# Reading a minibinder's interface with a Flavobacterium DUF4252 protein

The target is a DUF4252 domain-containing protein from Flavobacterium, or possibly one domain of it. Its site is a methionine-rich, largely nonpolar sheet bordered by acidic loops and helices.

Target sequence: MRKIVIAIALFLVSYAGFAQEDAASDVKIDMNFNKSLFPMAEGNMYMSTEPVAFIMANMMAQTYEEAKAEMQAISEDKDLTNVKKGELKEKGKDVLYQTALIKNDDGQDLVMEIYVVKVDKQNTIMISGGYDLKAKETFKDEIKKAALSAKAIK

Starting binder, a 70-residue helical miniprotein: GEEERKAAEKKKLRKEFKDLAELHRKVMGILIKGAAKFGVLKSLKYDKAYAKQNEKFIQAMKKRALKAVD

Computed backbone of the complex, before any changes:
Amino acid sequence: MRKIVIAIALFLVSYAGFAQEDAASDVKIDMNFNKSLFPMAEGNMYMSTEPVAFIMANMMAQTYEEAKAEMQAISEDKDLTNVKKGELKEKGKDVLYQTALIKNDDGQDLVMEIYVVKVDKQNTIMISGGYDLKAKETFKDEIKKAALSAKAIK
Amino acid sequence: GEEERKAAEKKKLRKEFKDLAELHRKVMGILIKGAAKFGVLKSLKYDKAYAKQNEKFIQAMKKRALKAVD
């Protein structure tokens, strides 16, 4: 047991990135989706280990137009296949979306989904996540549901 | 026996964390690369948001790992 905890801890250290405190990054984002599908939760992130999946939300200091440019840059990543992107209008909201496939280290397909919702002239919420392609029927609508309901709570 | 059952549970737990961490790493890698192409100053702002997300992911994984050690 302690060796597996140490191995997980060492793996997590390799995930460590540059960290700075930012009040905007602590914004709570309410989202409506089937939370029972994601038994693990922390902050604005919801996760499942079997089948593997997650949803996360981030407040982004950007305009909606800047988000379009970022989504275009993402779509050009050579690690993505089956890229679909665009803009949709649902329930009076303009939403940018992008879906694609990524290969895991074993060559299996993972689905990536990204949605961007305008908050105001200078801020957006990015709702992103992914799941095992084999579990598509379980998860395919949940990230979109989260995006269409996302609201920042002060 | 009991040792075989504990070894199987340990292997399953390790795979579950590995697969989730890999999915998260792959998606975050795409997002970080896209932000970097967008611009240096904007990359710094996006790096803060993505760094915070990585901290939250690490905390969730730590909480799960501590629960597995009884």
């Amino acid at each position: 047991m302690r060796k597996i905890v140490i191995a997980i801890a060492l793996f997590l250290v390799s995930y460590a990135g540059f960290a700075q405190e930012d009040a905007a990054s602590d914004v709570k984002i309410d989202m409506n989706f089937n939370k029972s599908l994601f038994p693990m939760a922390e902050g604005n992130m919801y996760m499942s280990t079997e089948p593997v999946a997650f949803i996360m939300a981030n407040m982004m200091a950007q305009t909606y137009e800047e988000a379009k440019a970022e989504m275009q840059a993402i779509s050009e990543d050579k690690d993505l296949t089956n890229v679909k992107k665009g803009e949709l209008k649902e329930k009076g909201k303009d939403v940018l979306y992008q879906t694609a496939l990524i290969k895991n280290d074993d060559g299996q397909d993972l689905v990536m989904e990204i949605y961007v919702v305008k908050v105001d002239k200078q801020n957006t919420i990015m709702i992103s996540g992914g799941y095992d392609l084999k579990a598509k029927e379980t998860f395919k609508d949940e990230i979109k549901k989260a995006a269409l309901s996302a609201k920042a709570i002060k | 026996g009991e040792e075989e059952r504990k070894a199987a549970e340990k292997k399953k737990l390790r795979k579950e964390f590995k697969d989730l961490a890999e999915l998260h790493r792959k998606v975050m890698g795409i997002l970080i690369k896209g932000a970097a192409k967008f611009g240096v100053l904007k990359s710094l702002k996006y790096d803060k948001a993505y760094a915070k997300q990585n901290e939250k992911f690490i905390q969730a994984m730590k909480k799960r790992a501590l629960k597995a050690v009884d």

All structures and effects on binding here are computational predictions, not measurements. Each variant is compared with the template, the best design so far, and replacements carry forward only where stated.

## Isoleucine in place of Tyr50

Binder Tyr50 touches target Met60 and hydrogen-bonds to Glu70. What happens with isoleucine?

The replacement is predicted to be harmless. Isoleucine finds no lasting partner, suggesting that the tyrosine's contacts are dispensable in this pose.

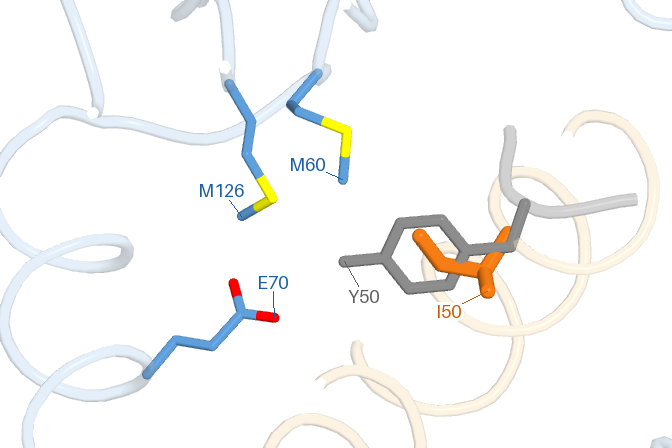
Isoleucine (orange) in place of binder Tyr50 (gray), with target Met60, Glu70 and Met126 (blue). Here and below, any dashes link polar atoms that lie close in one sampled model; a bond that most other predictions lack is treated as absent in the text.

## Glutamine in place of Tyr46

Binder Tyr46 lies against target Met60, Gln62 and Glu70, hydrogen-bonding to Gln62. How does glutamine compare?

Predicted binding holds steady. Glutamine keeps the Met60 contact and hydrogen-bonds to Glu70, perhaps an even trade.

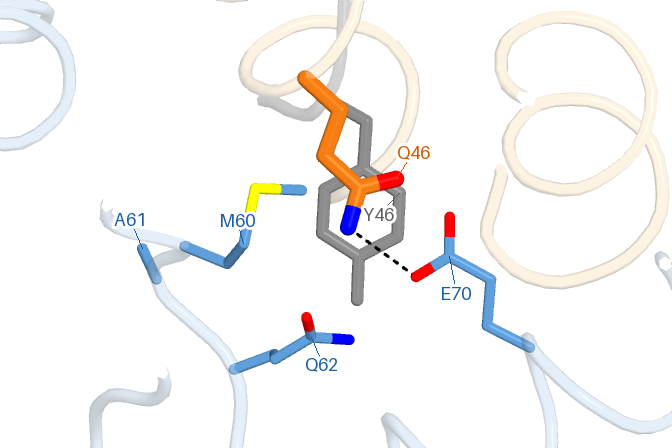
Glutamine in place of Tyr46, with target Met60, Gln62 and Glu70.

## Isoleucine in place of Val27

Binder Val27 rests on target Phe54 and Met112. What does isoleucine's extra carbon do?

It is predicted to be harmless. Isoleucine keeps both contacts and reaches target Gly129, so a little extra bulk apparently fits.

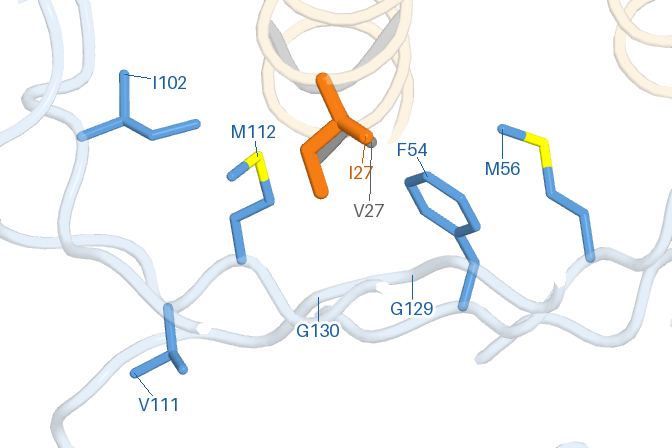
Isoleucine in place of Val27, with target Phe54, Met112 and Gly129.

## Leucine in place of Arg25, phenylalanine in place of Val27

Binder Arg25 contacts target Tyr15 and forms a salt bridge with Asp105, while binder Val27 meets target Phe54 and Met112. What if both change?

The pair is predicted to diminish binding sharply, and the binder cannot be placed reliably. The ring may crowd the sheet, or arginine's charge may be missed; this variant cannot separate the two.

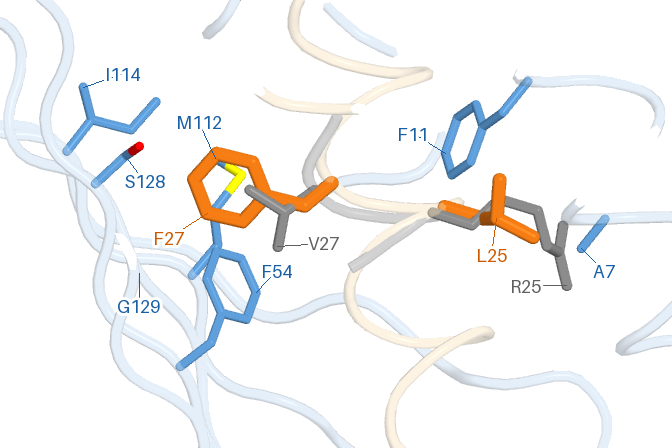
Leucine in place of Arg25 and phenylalanine in place of Val27, with target Phe11, Phe54 and Met112.

## Tyrosine in place of Lys10

Binder Lys10 leans on target Ile4. Does an aromatic ring make a difference?

Little changes in predicted binding. Tyrosine meets target Ile8 instead, and binder Arg25 loses target Tyr15, hinting that these contacts matter little.

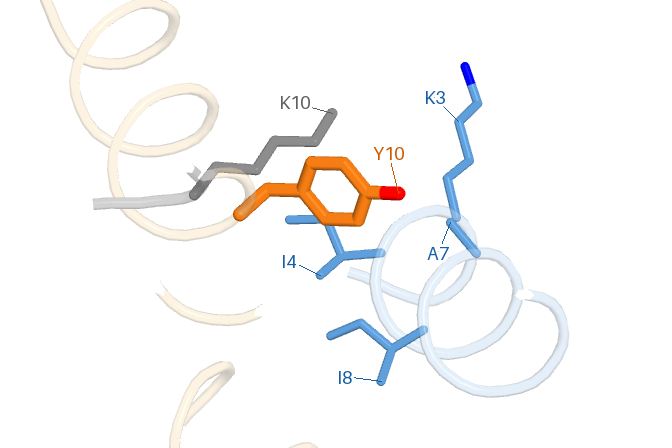
Tyrosine in place of Lys10, with target Ile4 and Ile8.

## Histidine in place of Lys42

Binder Lys42 forms a salt bridge with target Glu66. How does histidine fare?

It is predicted to be harmless. Histidine only grazes Glu66, so the bridge seems optional.

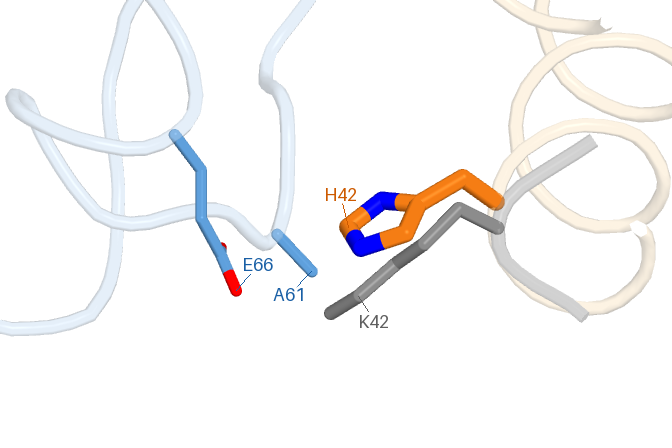
Histidine in place of Lys42, with target Ala61 and Glu66.

## Valine in place of Glu55, isoleucine in place of Ala68

Binder Glu55 and Ala68 brush target Ala19 and Met1, respectively. What do greasier side chains bring?

Together they leave predicted binding about level. Both still only skim the target, probably burying little surface.

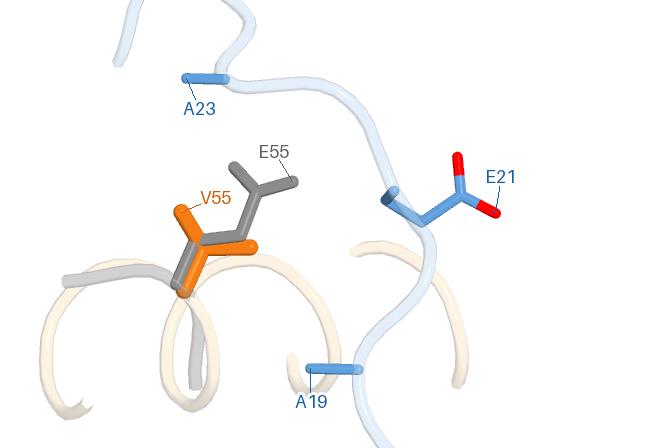
Valine in place of Glu55, with target Ala19 and Glu21.

## Arginine in place of Lys18

Binder Lys18 has no consistent target partner. Does arginine change things?

The prediction is neutral. Arginine also goes unpartnered, which likely explains it.

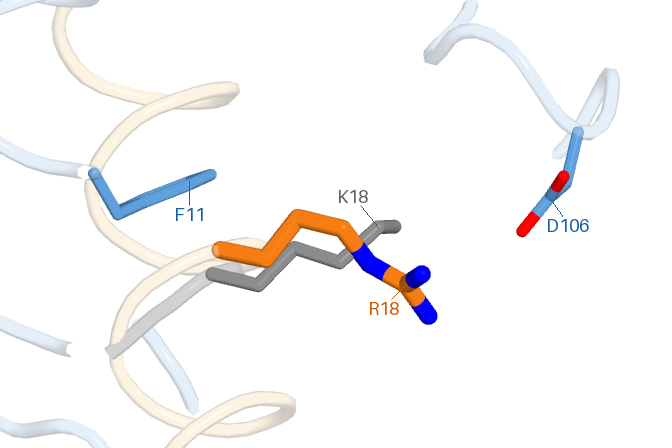
Arginine in place of Lys18, with target Phe11 and Asp106.

## Lysine in place of Ala60

Binder Ala60 sits against target Glu42 and Met47. What does a long, charged side chain do here?

Lysine is predicted to boost binding greatly, and this variant becomes the template. The binder shifts: its Phe17 meets target Met40, its Lys37 pairs with target Glu76, and contacts with target Ile4, Ile8 and Phe11 disappear. Lys60 itself has no stable partner, so the benefit may come through repositioning.

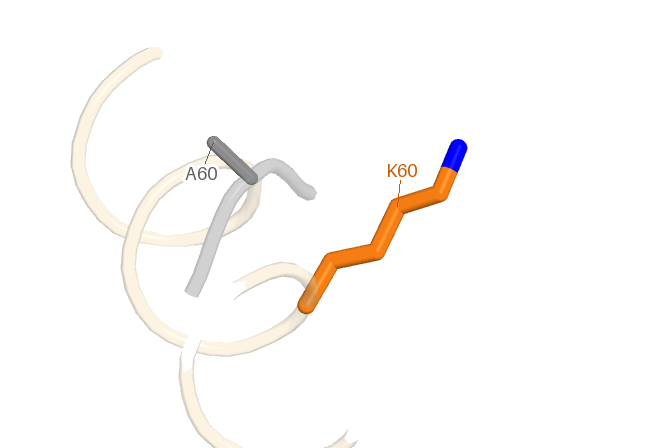
Lysine in place of Ala60, with the old binder laid onto the new pose.

## Asparagine in place of Tyr50, tyrosine in place of Asn54

Binder Tyr50 now touches target Met56 and hydrogen-bonds to Asn58, while binder Asn54 touches target Met45. What if they trade side chains?

The swap is predicted to be harmless. Asparagine keeps the hydrogen bond and the new tyrosine covers both methionines, plausibly compensating.

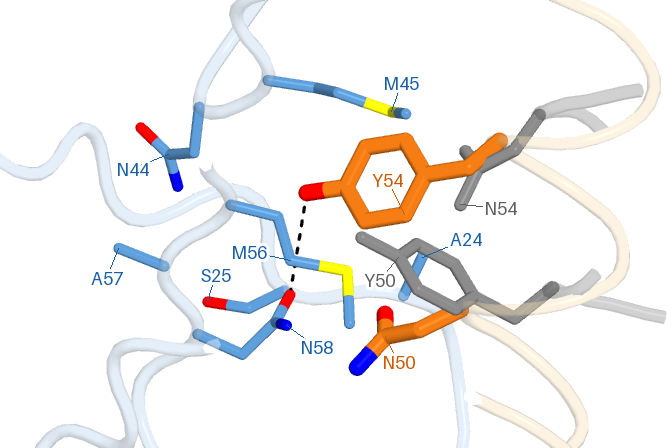
Asparagine in place of Tyr50 and tyrosine in place of Asn54, with target Met45, Met56 and Asn58.

## Histidine in place of Glu16

Binder Glu16 lies against target Glu50, another negative charge. What follows with histidine?

Predicted binding hardly moves. Histidine touches target Thr49 and Glu50, and any repulsion it relieves is probably small.

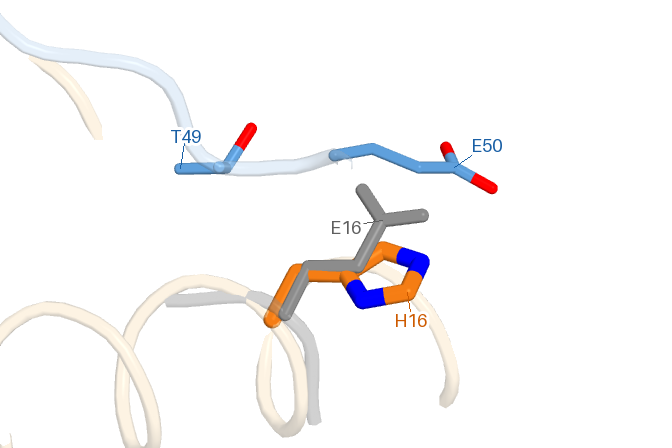
Histidine in place of Glu16, with target Thr49 and Glu50.

## Isoleucine in place of Met61

Binder Met61 rests on target Met40. How does a branched side chain compare?

It is predicted to be very harmful. Isoleucine touches target Met40 and Met47, but binder Ile58 loses target Met47 and binder Tyr46 loses target Met56. Stiffer than methionine, it may disturb how the second helix settles.

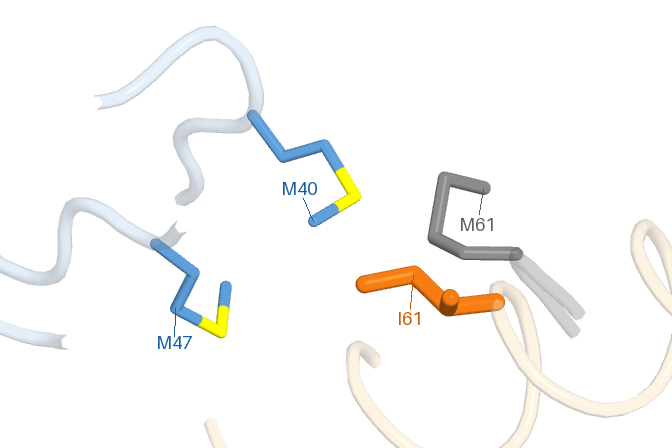
Isoleucine in place of Met61, with target Met40 and Met47.

## Tyrosine in place of Phe17

Binder Phe17 covers target Met40 and Thr49. Does an added hydroxyl matter?

The replacement is predicted to be harmless. Both contacts persist, so the ring presumably does the same job.

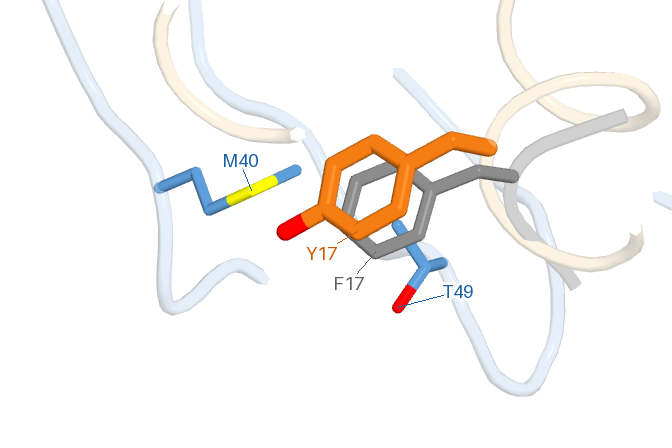
Tyrosine in place of Phe17, with target Met40 and Thr49.

## Asparagine in place of Glu22

Binder Glu22 touches target Asn104 and the like-charged Asp105, hydrogen-bonding to the latter's backbone. What does asparagine do?

Binding is predicted to stay much the same. Asparagine merely brushes target Asn104 and Asp106; reduced repulsion may offset the lost bond.

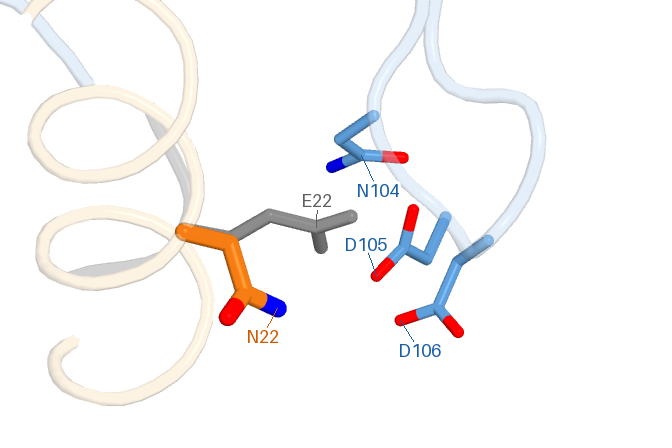
Asparagine in place of Glu22, with target Asn104, Asp105 and Asp106.

## Aspartate in place of Leu20

Binder Leu20 nestles among target Met47, Thr49 and Val52. How does an acid fare there?

Aspartate is predicted to be severely harmful, and no dependable pose emerges. Burying a charge in this mostly nonpolar patch is the likely cost.

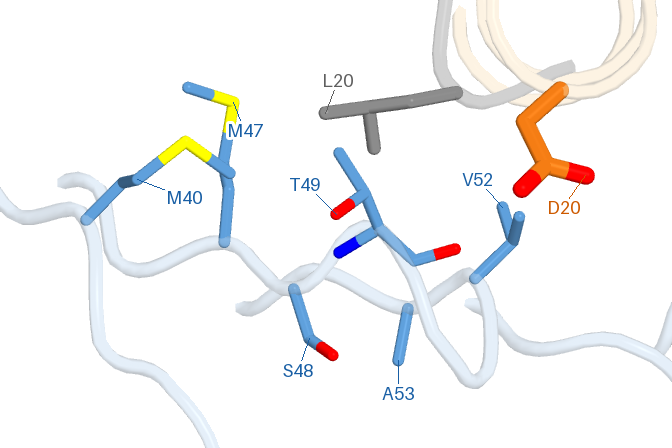
Aspartate in place of Leu20, laid onto the template's pose, with target Met47, Thr49 and Val52.

## Isoleucine in place of both Leu20 and Tyr50

Binder Leu20 contacts target Met47, Thr49 and Val52, and binder Tyr50 contacts target Met56 and Asn58. What do two isoleucines do?

The pair is predicted to be helpful, and this variant becomes the template. Ile20 adds target Ala53 to its contacts, while Ile50 lies on Met56 and Asn58 without the hydrogen bond. Closer nonpolar fit may be responsible, but neither replacement is tested alone on this template.

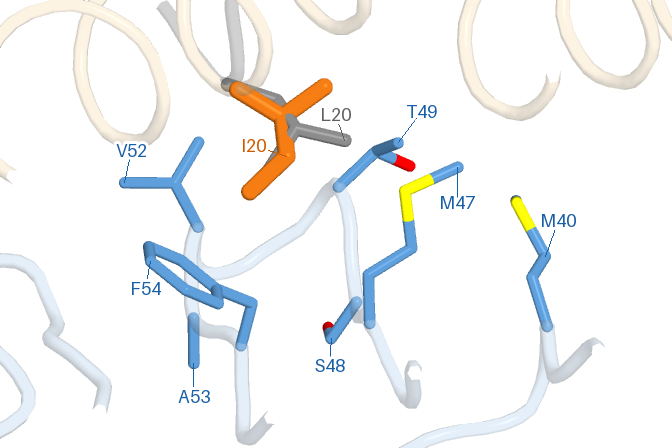
Isoleucine in place of Leu20, with target Met47, Thr49, Val52 and Ala53.

## Arginine in place of Glu16

Binder Glu16 remains near target Glu50. What does reversing its charge do?

Predicted binding is essentially unchanged. Arginine forms a salt bridge with Glu50 and a hydrogen bond to target Thr49, but competing water may make these worth little.

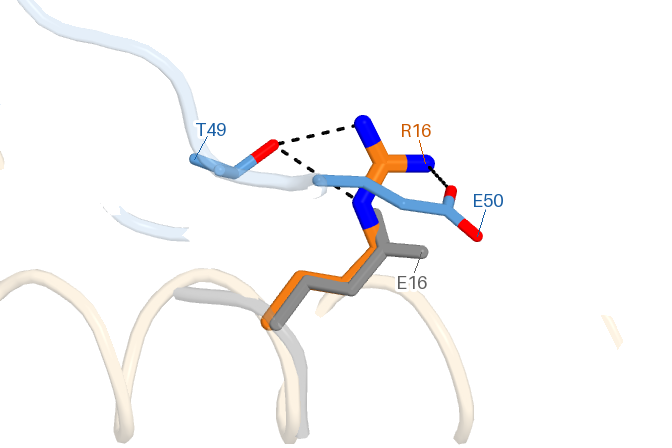
Arginine in place of Glu16, with target Thr49 and Glu50.

## Glutamine in place of Leu23, glycine in place of Phe57

Binder Leu23 touches target Val52, Ala53, Phe54, Leu110 and Gly130, while binder Phe57 spans target Met40, Ala41, Glu42, Met45 and Met47. What comes of replacing both?

The replacements are predicted to diminish binding greatly. Glutamine retains only Val52 and Leu110, and glycine scarcely reaches Glu42. Lost nonpolar packing is the probable cause, though each position's share is unknown.

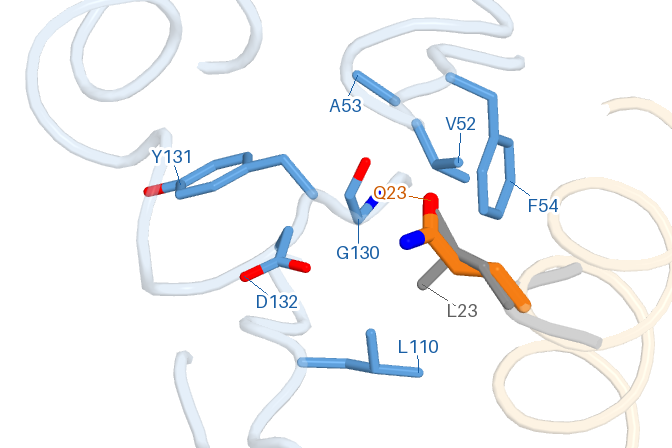
Glutamine in place of Leu23, with target Val52, Phe54 and Leu110.

## The resulting design and what the target wants

The best design has lysine in place of Ala60 and isoleucine in place of both Leu20 and Tyr50. It is predicted to bind far better than the start, with a confidently modelled interface in which Lys60 forms a salt bridge with target Glu42.

Final sequence: GEEERKAAEKKKLRKEFKDIAELHRKVMGILIKGAAKFGVLKSLKYDKAIAKQNEKFIQKMKKRALKAVD

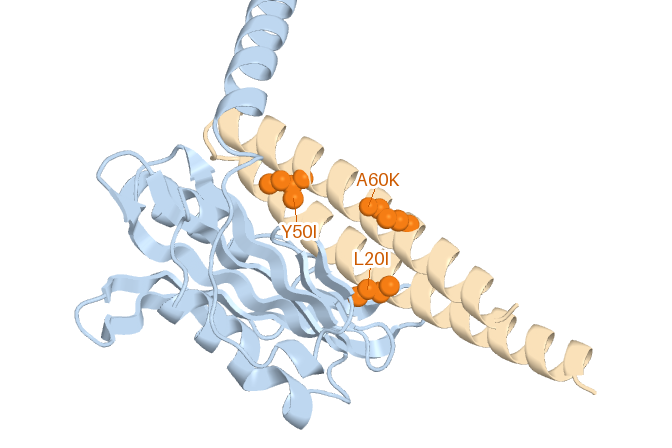
The final complex, with the target pale blue, the binder pale orange and the replaced side chains as orange spheres.

The predictions favor well-fitted nonpolar side chains across the target's sheet: aliphatic residues at binder positions 20, 23, 27 and 50, aromatic rings at 17 and 57, and flexible methionine at 61. They also favor lysine over alanine at 60. Binder Lys26, Lys33 and Lys37 pair with the acidic rim, although charge changes at 16, 22 and 42 make little predicted difference.

They disfavor aspartate at 20 and isoleucine at 61, along with two combinations: leucine at 25 with phenylalanine at 27, and glutamine at 23 with glycine at 57.